The starting design is an 84-residue minibinder that lays its third and fourth helices and its C-terminal tail against a DUF488 domain-containing protein from Cyanobacteriota. All structures and binding outcomes described here come from computation, not experiment.

Target sequence: MLTSYYAVTPPETPGAICISRGMPHRTRYRRYWPLAPGKWFKSVSRATYLSRYRTILDALDPERVWAELYELAAGAEPILLCFESPQGFCHRRLAARWLASNLGVTVPEGRLENGRRITVAPW

Starting design: HHHHHHHHRNMTVADMFEYGRELYRDVRREARGLSDDEKQDLAEEAFDEFEDVINLNNFTSREINRIMDFFMDRYKPFFTRALH

The two are predicted to dock like this:
Amino acid sequence: MLTSYYAVTPPETPGAICISRGMPHRTRYRRYWPLAPGKWFKSVSRATYLSRYRTILDALDPERVWAELYELAAGAEPILLCFESPQGFCHRRLAARWLASNLGVTVPEGRLENGRRITVAPW
Amino acid sequence: HHHHHHHHRNMTVADMFEYGRELYRDVRREARGLSDDEKQDLAEEAFDEFEDVINLNNFTSREINRIMDFFMDRYKPFFTRALH
Repeated sequence: MLTSYYAVTPPETPGAICISRGMPHRTRYRRYWPLAPGKWFKSVSRATYLSRYRTILDALDPERVWAELYELAAGAEPILLCFESPQGFCHRRLAARWLASNLGVTVPEGRLENGRRITVAPW
Repeated sequence: HHHHHHHHRNMTVADMFEYGRELYRDVRREARGLSDDEKQDLAEEAFDEFEDVINLNNFTSREINRIMDFFMDRYKPFFTRALH
């Protein structure tokens, strides 16, 4: 499983999954709403954002989320997508750390290039 | 507490689909003659209300995903700008 962002991940990319509230104009990604931030995401401080997103994650079962993401990816490795570049603040890093810590797995930032996985950050 | 949404407790997934269809009909009727920006604002208000109703109920992660996909597939023409 990877995290990535829309600018380097076309909609037809195997395992591409939207976990933001919206997606790029005129695109169609598969989506996984339970990992999306709430409606507050543009209107709060970073500290409040971190606190509220933790509350969302605390209400989820990480083993069930993992299984559902793999089912949604339809035999590909899931790639969890948001808008921000790897240098930007994004909830995908929090989701990746949450999955990694609870399941003993690795969910790095990366992308597919010519069908090959490229790892950019370990989170 | 969301007591304005109190009558939307104990809903099934099918109840959410019916509620979503009713809400969508109302939004489409109200959107007649509006600009694209006004249509998007109306759709964002409907989304906020729809999400509030989801949060009043005890849906599983899989059920939430089904419910939200249903909503977004209908409202996609209204979101000319990204929701992010």

The binder's Phe47, Ile64 and Met68 gather around target Trp33, whose backbone forms a hydrogen bond with binder Asn65. On helix 3, Glu51 and Asp52 form salt bridges with target Arg21 and Lys39, respectively. On helix 4, Ser61 rests against target Pro34, Arg62 pairs with target Glu68 and Glu71, and Asp73 pairs with target Arg28. The tail reaches target His25 and Phe83.

## Variant 1: Glu51→Trp

The helix 3 swap Glu51→Trp scores below the starting design, which remains the incumbent, the best design so far. The variant cannot be placed reliably on the target. Tryptophan lacks the charge that pairs glutamate with target Arg21, a likely reason for the decline.

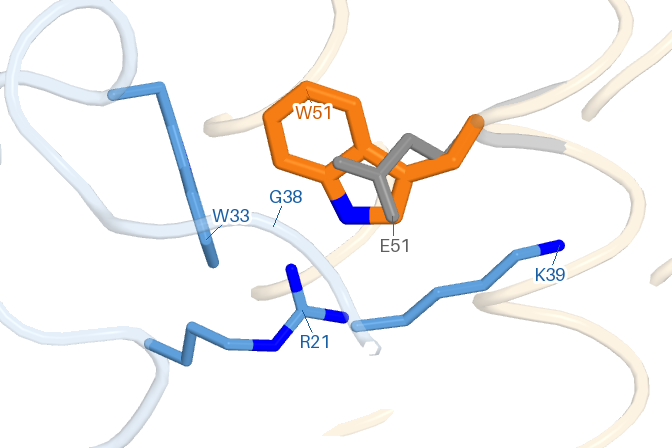
Glu51→Trp overlaid on the earlier pose near target Arg21, Trp33 and Lys39, with the old side chain gray, the new one orange and target residues blue. Only one of the repeated predictions is pictured each time, with dashes for its possible hydrogen bonds; the discussion ignores those that don't recur across predictions.

## Variant 2: Glu51→Asp

Glu51→Asp gives a far poorer predicted binder and is discarded. Again, no dependable binding arrangement emerges. Aspartate keeps the charge but is one methylene shorter, suggesting that reach matters opposite target Arg21.

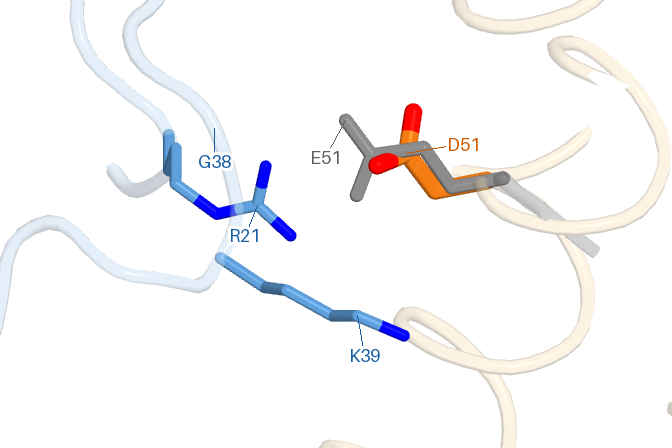
Glu51→Asp beside target Arg21, Gly38 and Lys39.

## Variant 3: Asp69→Asn and Lys76→Gln

With Asp69→Asn and Lys76→Gln in helix 4, the design scores far above the incumbent and replaces it. Asp69 only grazes target Arg31, whereas Asn69 lies against it and hydrogen-bonds to its backbone. Position 76 stays peripheral, and binder Thr80 loses its backbone hydrogen bond to target His25. Unlike a carboxylate, an amide can donate a hydrogen bond, which may explain the gain, although neither swap is tested alone.

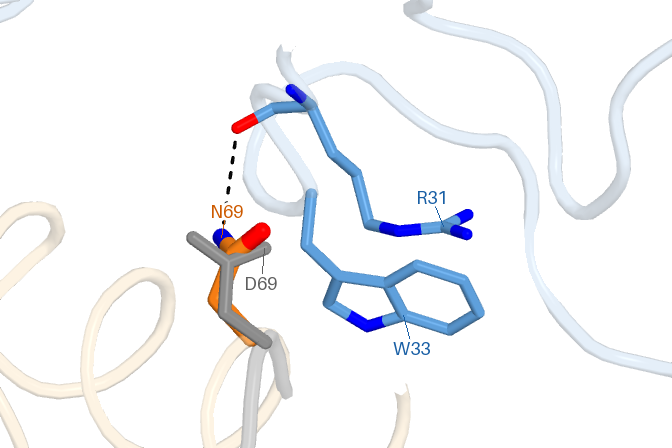
Asp69→Asn with target Arg31 and Trp33.

## Variant 4: Asn65→His and Met72→Glu

The modelled interface deteriorates when helix 4 takes Asn65→His and Met72→Glu, so neither is kept. Asn65 hydrogen-bonds to the backbone of target Arg31 and Trp33, and histidine retains only the Arg31 bond. Glu72 adds a salt bridge to that arginine, but binder Asn69 loses its bond to the target backbone. The new charge pairing may not make up for the lost hydrogen bonds.

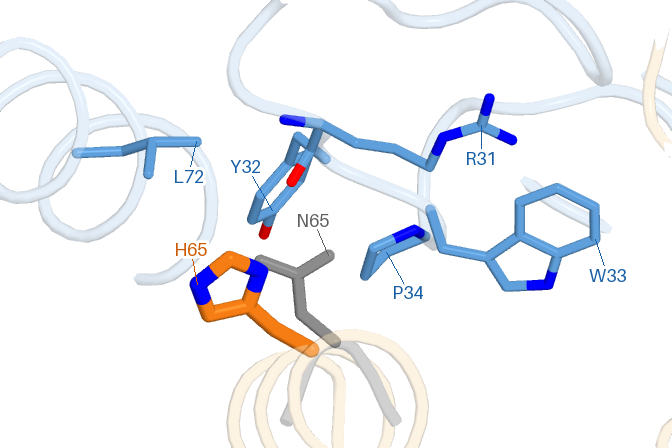
Asn65→His among target Arg31, Tyr32, Trp33, Pro34 and Leu72.

## Variant 5: Phe47→Leu

The variant carrying Phe47→Leu in helix 3 is predicted to bind more tightly and becomes the incumbent. Both side chains contact target Trp33, but with leucine, binder Met72 reaches that residue too. Binder Asp73 gains a salt bridge to target Arg31, and binder Gln76 a hydrogen bond to the backbone of target Thr27. The smaller hydrophobic side chain plausibly lets helix 4 settle more closely.

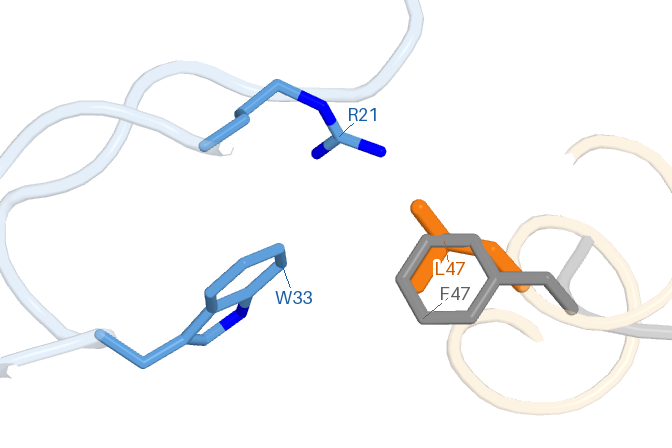
Phe47→Leu next to target Arg21 and Trp33.

## Variant 6: Glu51→Ile and Asp73→Met

The combination of Glu51→Ile and Asp73→Met is far inferior by the score and is dropped. Ile51 still touches target Trp33 but cannot form the salt bridge to target Arg21. Met73 gives up the bridge to target Arg31 and merely brushes target Arg28, while binder Asn69 loses a hydrogen bond to Arg31. Removing acids from opposite this basic surface probably accounts for the fall, though each swap's share is unknown.

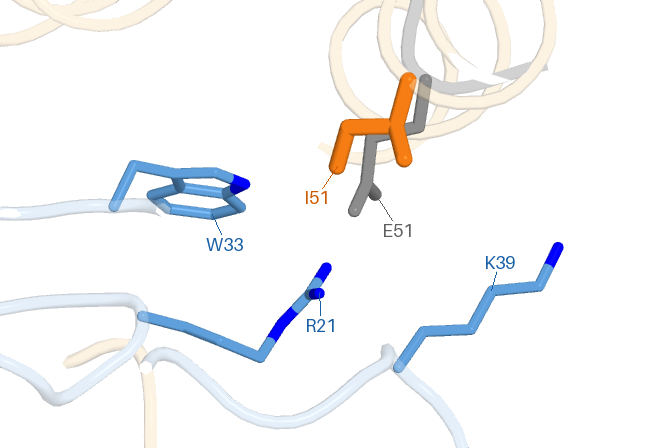
Glu51→Ile with target Arg21, Trp33 and Lys39.

## Variant 7: Phe17→Leu and Leu47→Phe

Pairing Phe17→Leu with the reversion Leu47→Phe yields a poorer predicted binder, and the incumbent stands. Position 17, in helix 2, has no persistent target contact with either side chain. Phe47 meets target Trp33, but binder Met72, Gln76 and Leu83 lose interactions with target Trp33, Thr27 and Arg21, respectively. This partly reverses variant 5, making position 47 the likelier cause.

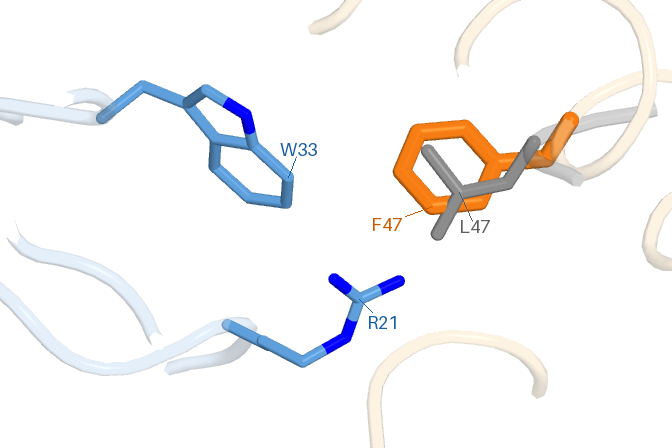
Leu47→Phe beside target Arg21 and Trp33.

## Variant 8: Ser61→Phe

Ser61→Phe, early in helix 4, scores far below the incumbent and is not retained. Serine sits against target Pro34 and hydrogen-bonds to target Glu68. Phenylalanine forfeits that bond and lies against target Tyr32, Glu68 and Glu71, while binder Leu47 parts from target Trp33. The bulky ring appears to shift the binder out of position.

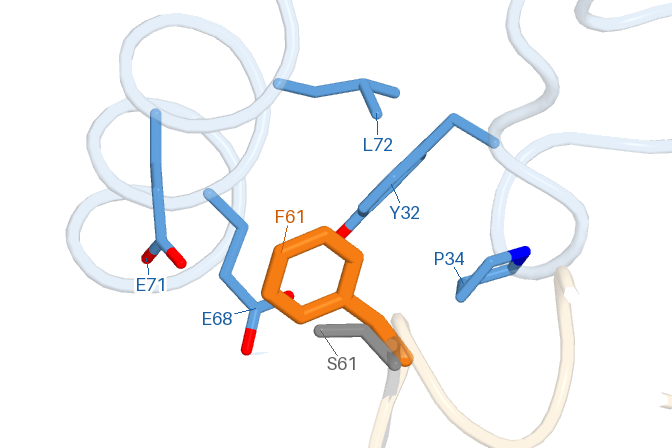
Ser61→Phe near target Tyr32, Pro34, Glu68 and Glu71, with the old binder overlaid on the new pose.

## Variant 9: Glu51→Asp and Met72→Glu

A design with Glu51→Asp and Met72→Glu is predicted to bind much more weakly, and both swaps are set aside. Asp51 keeps the salt bridge to target Arg21 and adds a hydrogen bond to target Trp33. Glu72 trades contact with Trp33 for a bridge to target Arg31. Meanwhile, binder Asp48 switches from target Lys39 to Arg21, and binder Asn65 and Asn69 release the Arg31 backbone. These rearrangements seem to cost more than the new polar contacts supply.

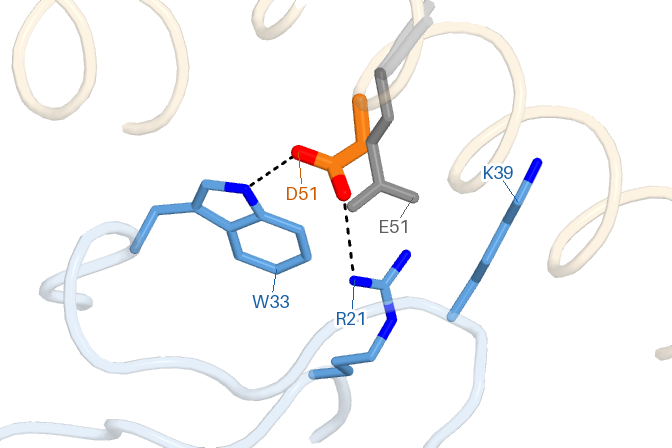
Glu51→Asp with target Arg21, Trp33 and Lys39.

## Variant 10: Ile64→Met and Asn65→Arg

The adjacent swaps Ile64→Met and Asn65→Arg make a far poorer predicted binder, leaving the incumbent in place. Before the swaps, Ile64 touches target Pro34 and Asn65 bonds to the nearby target backbone. Afterwards, the binder's placement is too uncertain to assign contacts. Arginine may be too long to stand in for the compact amide, but its effect cannot be separated from methionine's.

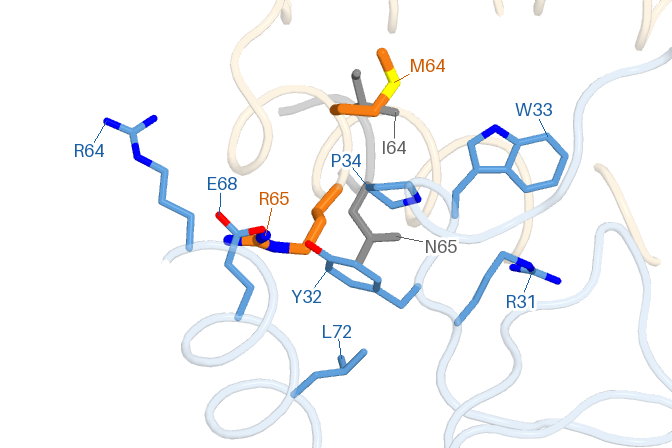
Ile64→Met and Asn65→Arg overlaid on the earlier pose near target Arg31, Tyr32, Trp33 and Pro34.

## Variant 11: Asn65→Ile and Met68→Trp

Together, Asn65→Ile and Met68→Trp score far below the incumbent and are discarded. This variant also lacks a reliable placement, so any explanation is tentative. The isoleucine side chain cannot hydrogen-bond to the target backbone, and tryptophan may crowd the space where Met68 meets target Trp33.

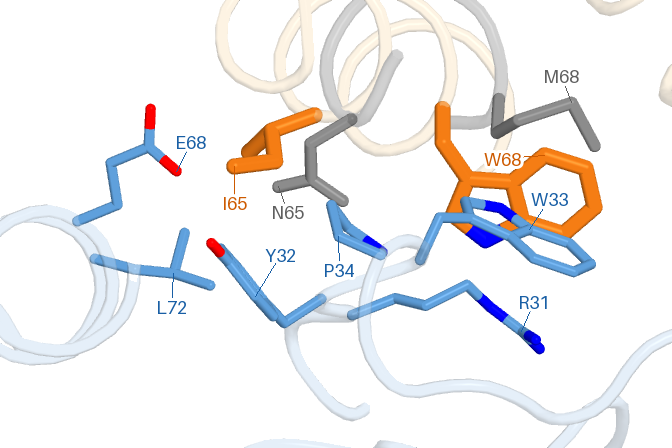
Asn65→Ile and Met68→Trp with target Arg31, Tyr32, Trp33 and Pro34.

## Variant 12: Met68→Leu

With Met68→Leu alone, the modelled interface deteriorates sharply, so methionine stays. Leucine still contacts target Trp33, yet binder Gln76 loses its bond to target Thr27 and binder His84 leaves target Phe41. Flexible, unbranched methionine may fit the ring better, although the contacts do not fully explain so large an effect.

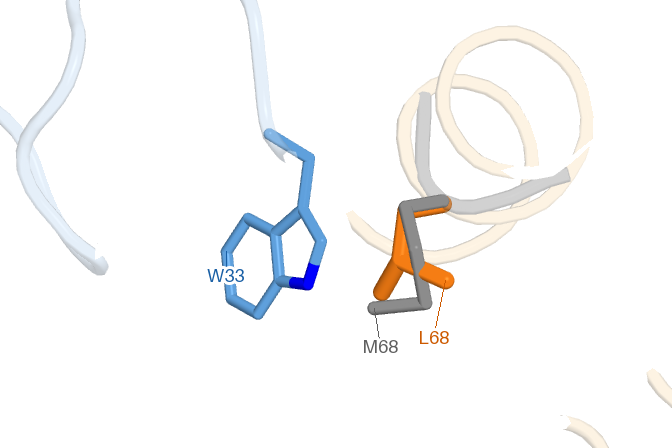
Met68→Leu against target Trp33.

## Variant 13: Asn55→Gln and Ser61→Thr

The variant with Asn55→Gln and Ser61→Thr is superior by the score, and both swaps carry forward. Position 55, in helix 3, makes no lasting target contact before or after. Threonine preserves serine's contact with target Pro34 and hydrogen bond to target Glu68. The gains appear in the binder's tail, where Leu83 forms a backbone-to-backbone hydrogen bond with target Arg21 and touches target Phe41, and His84 meets target Glu84. The local contacts do not explain these distant changes, and neither swap can be credited alone.

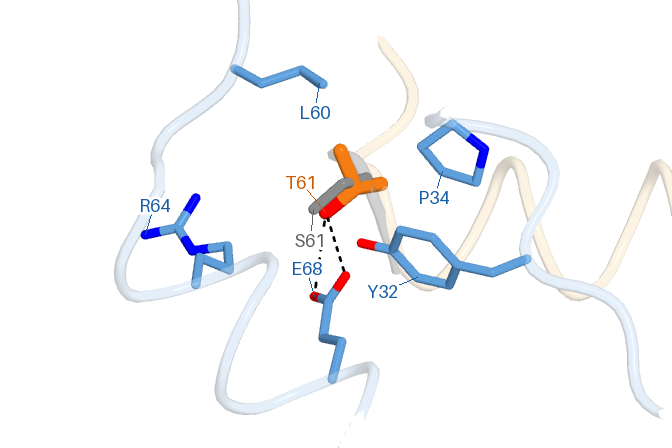
Ser61→Thr near target Tyr32, Pro34, Arg64 and Glu68.

## Variant 14: Glu51→Asp

On the new incumbent, Glu51→Asp gives a poorer predicted binder and is not kept. Aspartate maintains the bridge to target Arg21 and adds a hydrogen bond to target Trp33, but binder Asp48 again turns from target Lys39 to Arg21. Binder Asn69 loses a hydrogen bond to target Arg31, and binder Met72 separates from Trp33. The shorter acid apparently reaches its partner at the expense of other contacts.

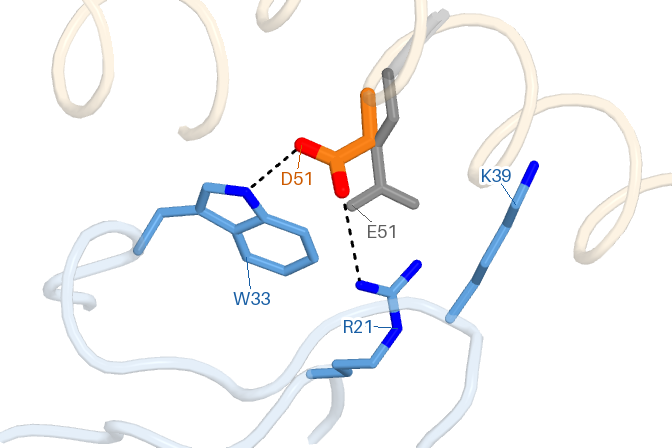
Glu51→Asp beside target Arg21, Trp33 and Lys39.

## Variant 15: Arg62→Leu

Arg62→Leu in helix 4 scores about level with the incumbent, which is retained. Leucine keeps the contact with target Glu68 but loses the salt bridge to target Glu71, and binder Asn69 loses a hydrogen bond to target Arg31. The Glu71 bridge therefore seems to contribute little, as is common for salt bridges exposed to water.

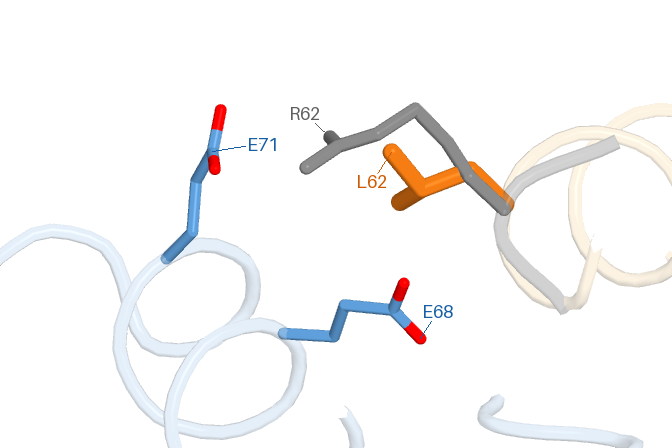
Arg62→Leu with target Glu68 and Glu71.

## Variant 16: Leu47→Phe

With Leu47→Phe as its only swap, the design is predicted to bind far more weakly, and leucine is kept. Phenylalanine contacts target Trp33, but binder Met72 once more loses that contact. Salt bridges from binder Glu44 to target Lys42 and from binder Asp73 to target Arg31 also disappear. This supports the inference that the larger ring hinders close seating of the helices.

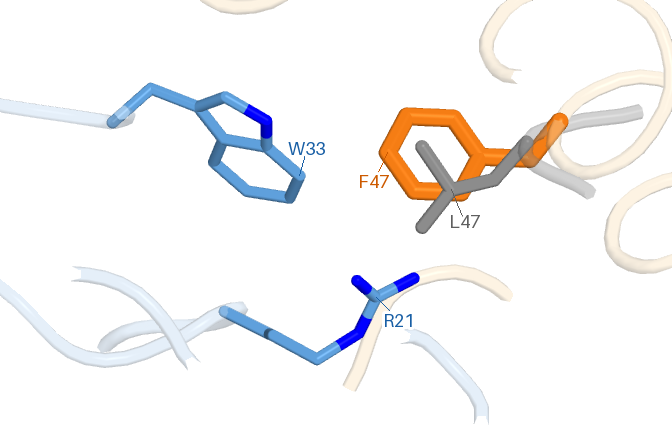
Leu47→Phe next to target Arg21 and Trp33.

## The final design and what the target favors

Variant 13 is the best design overall, scoring far above the start with a confidently predicted interface. It carries Phe47→Leu, Asn55→Gln, Ser61→Thr, Asp69→Asn and Lys76→Gln.

Final design: HHHHHHHHRNMTVADMFEYGRELYRDVRREARGLSDDEKQDLAEEALDEFEDVIQLNNFTTREINRIMNFFMDRYQPFFTRALH

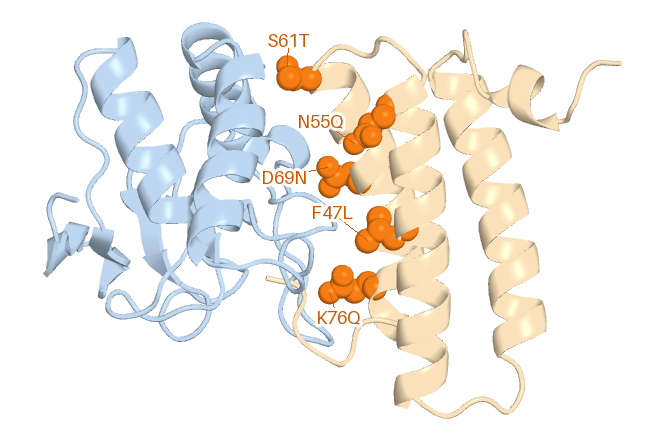
The final complex, with the target pale blue, the binder pale orange and side chains that differ from the start as orange spheres.

The predictions favor a closely fitted hydrophobic group around target Trp33, made of binder Leu47, Met68 and Met72. Shape appears to matter here, since phenylalanine at 47 and leucine at 68 both score lower despite touching the same residue. Alongside, the favored designs use short amides, binder Asn65 and Asn69, to hydrogen-bond to the target backbone between Arg31 and Trp33, although these positions are changed only in paired swaps.

Opposite the target's basic residues, the predictions favor acids, most clearly a full-length glutamate at binder position 51 for target Arg21. In the final model, binder Glu44 also pairs with target Lys42, Asp48 and Asp52 with target Lys39, and Asp73 with target Arg31, while the tail bonds to the backbone of target Arg21 and Gly22. Binder position 61 suits a small hydroxyl side chain facing target Glu68, whereas position 62 tolerates losing its charge. By these predictions, the changes to avoid are aromatic bulk at 47 or 61, a shorter or uncharged residue at 51, and new salt bridges that come at the cost of hydrogen bonds to the target backbone.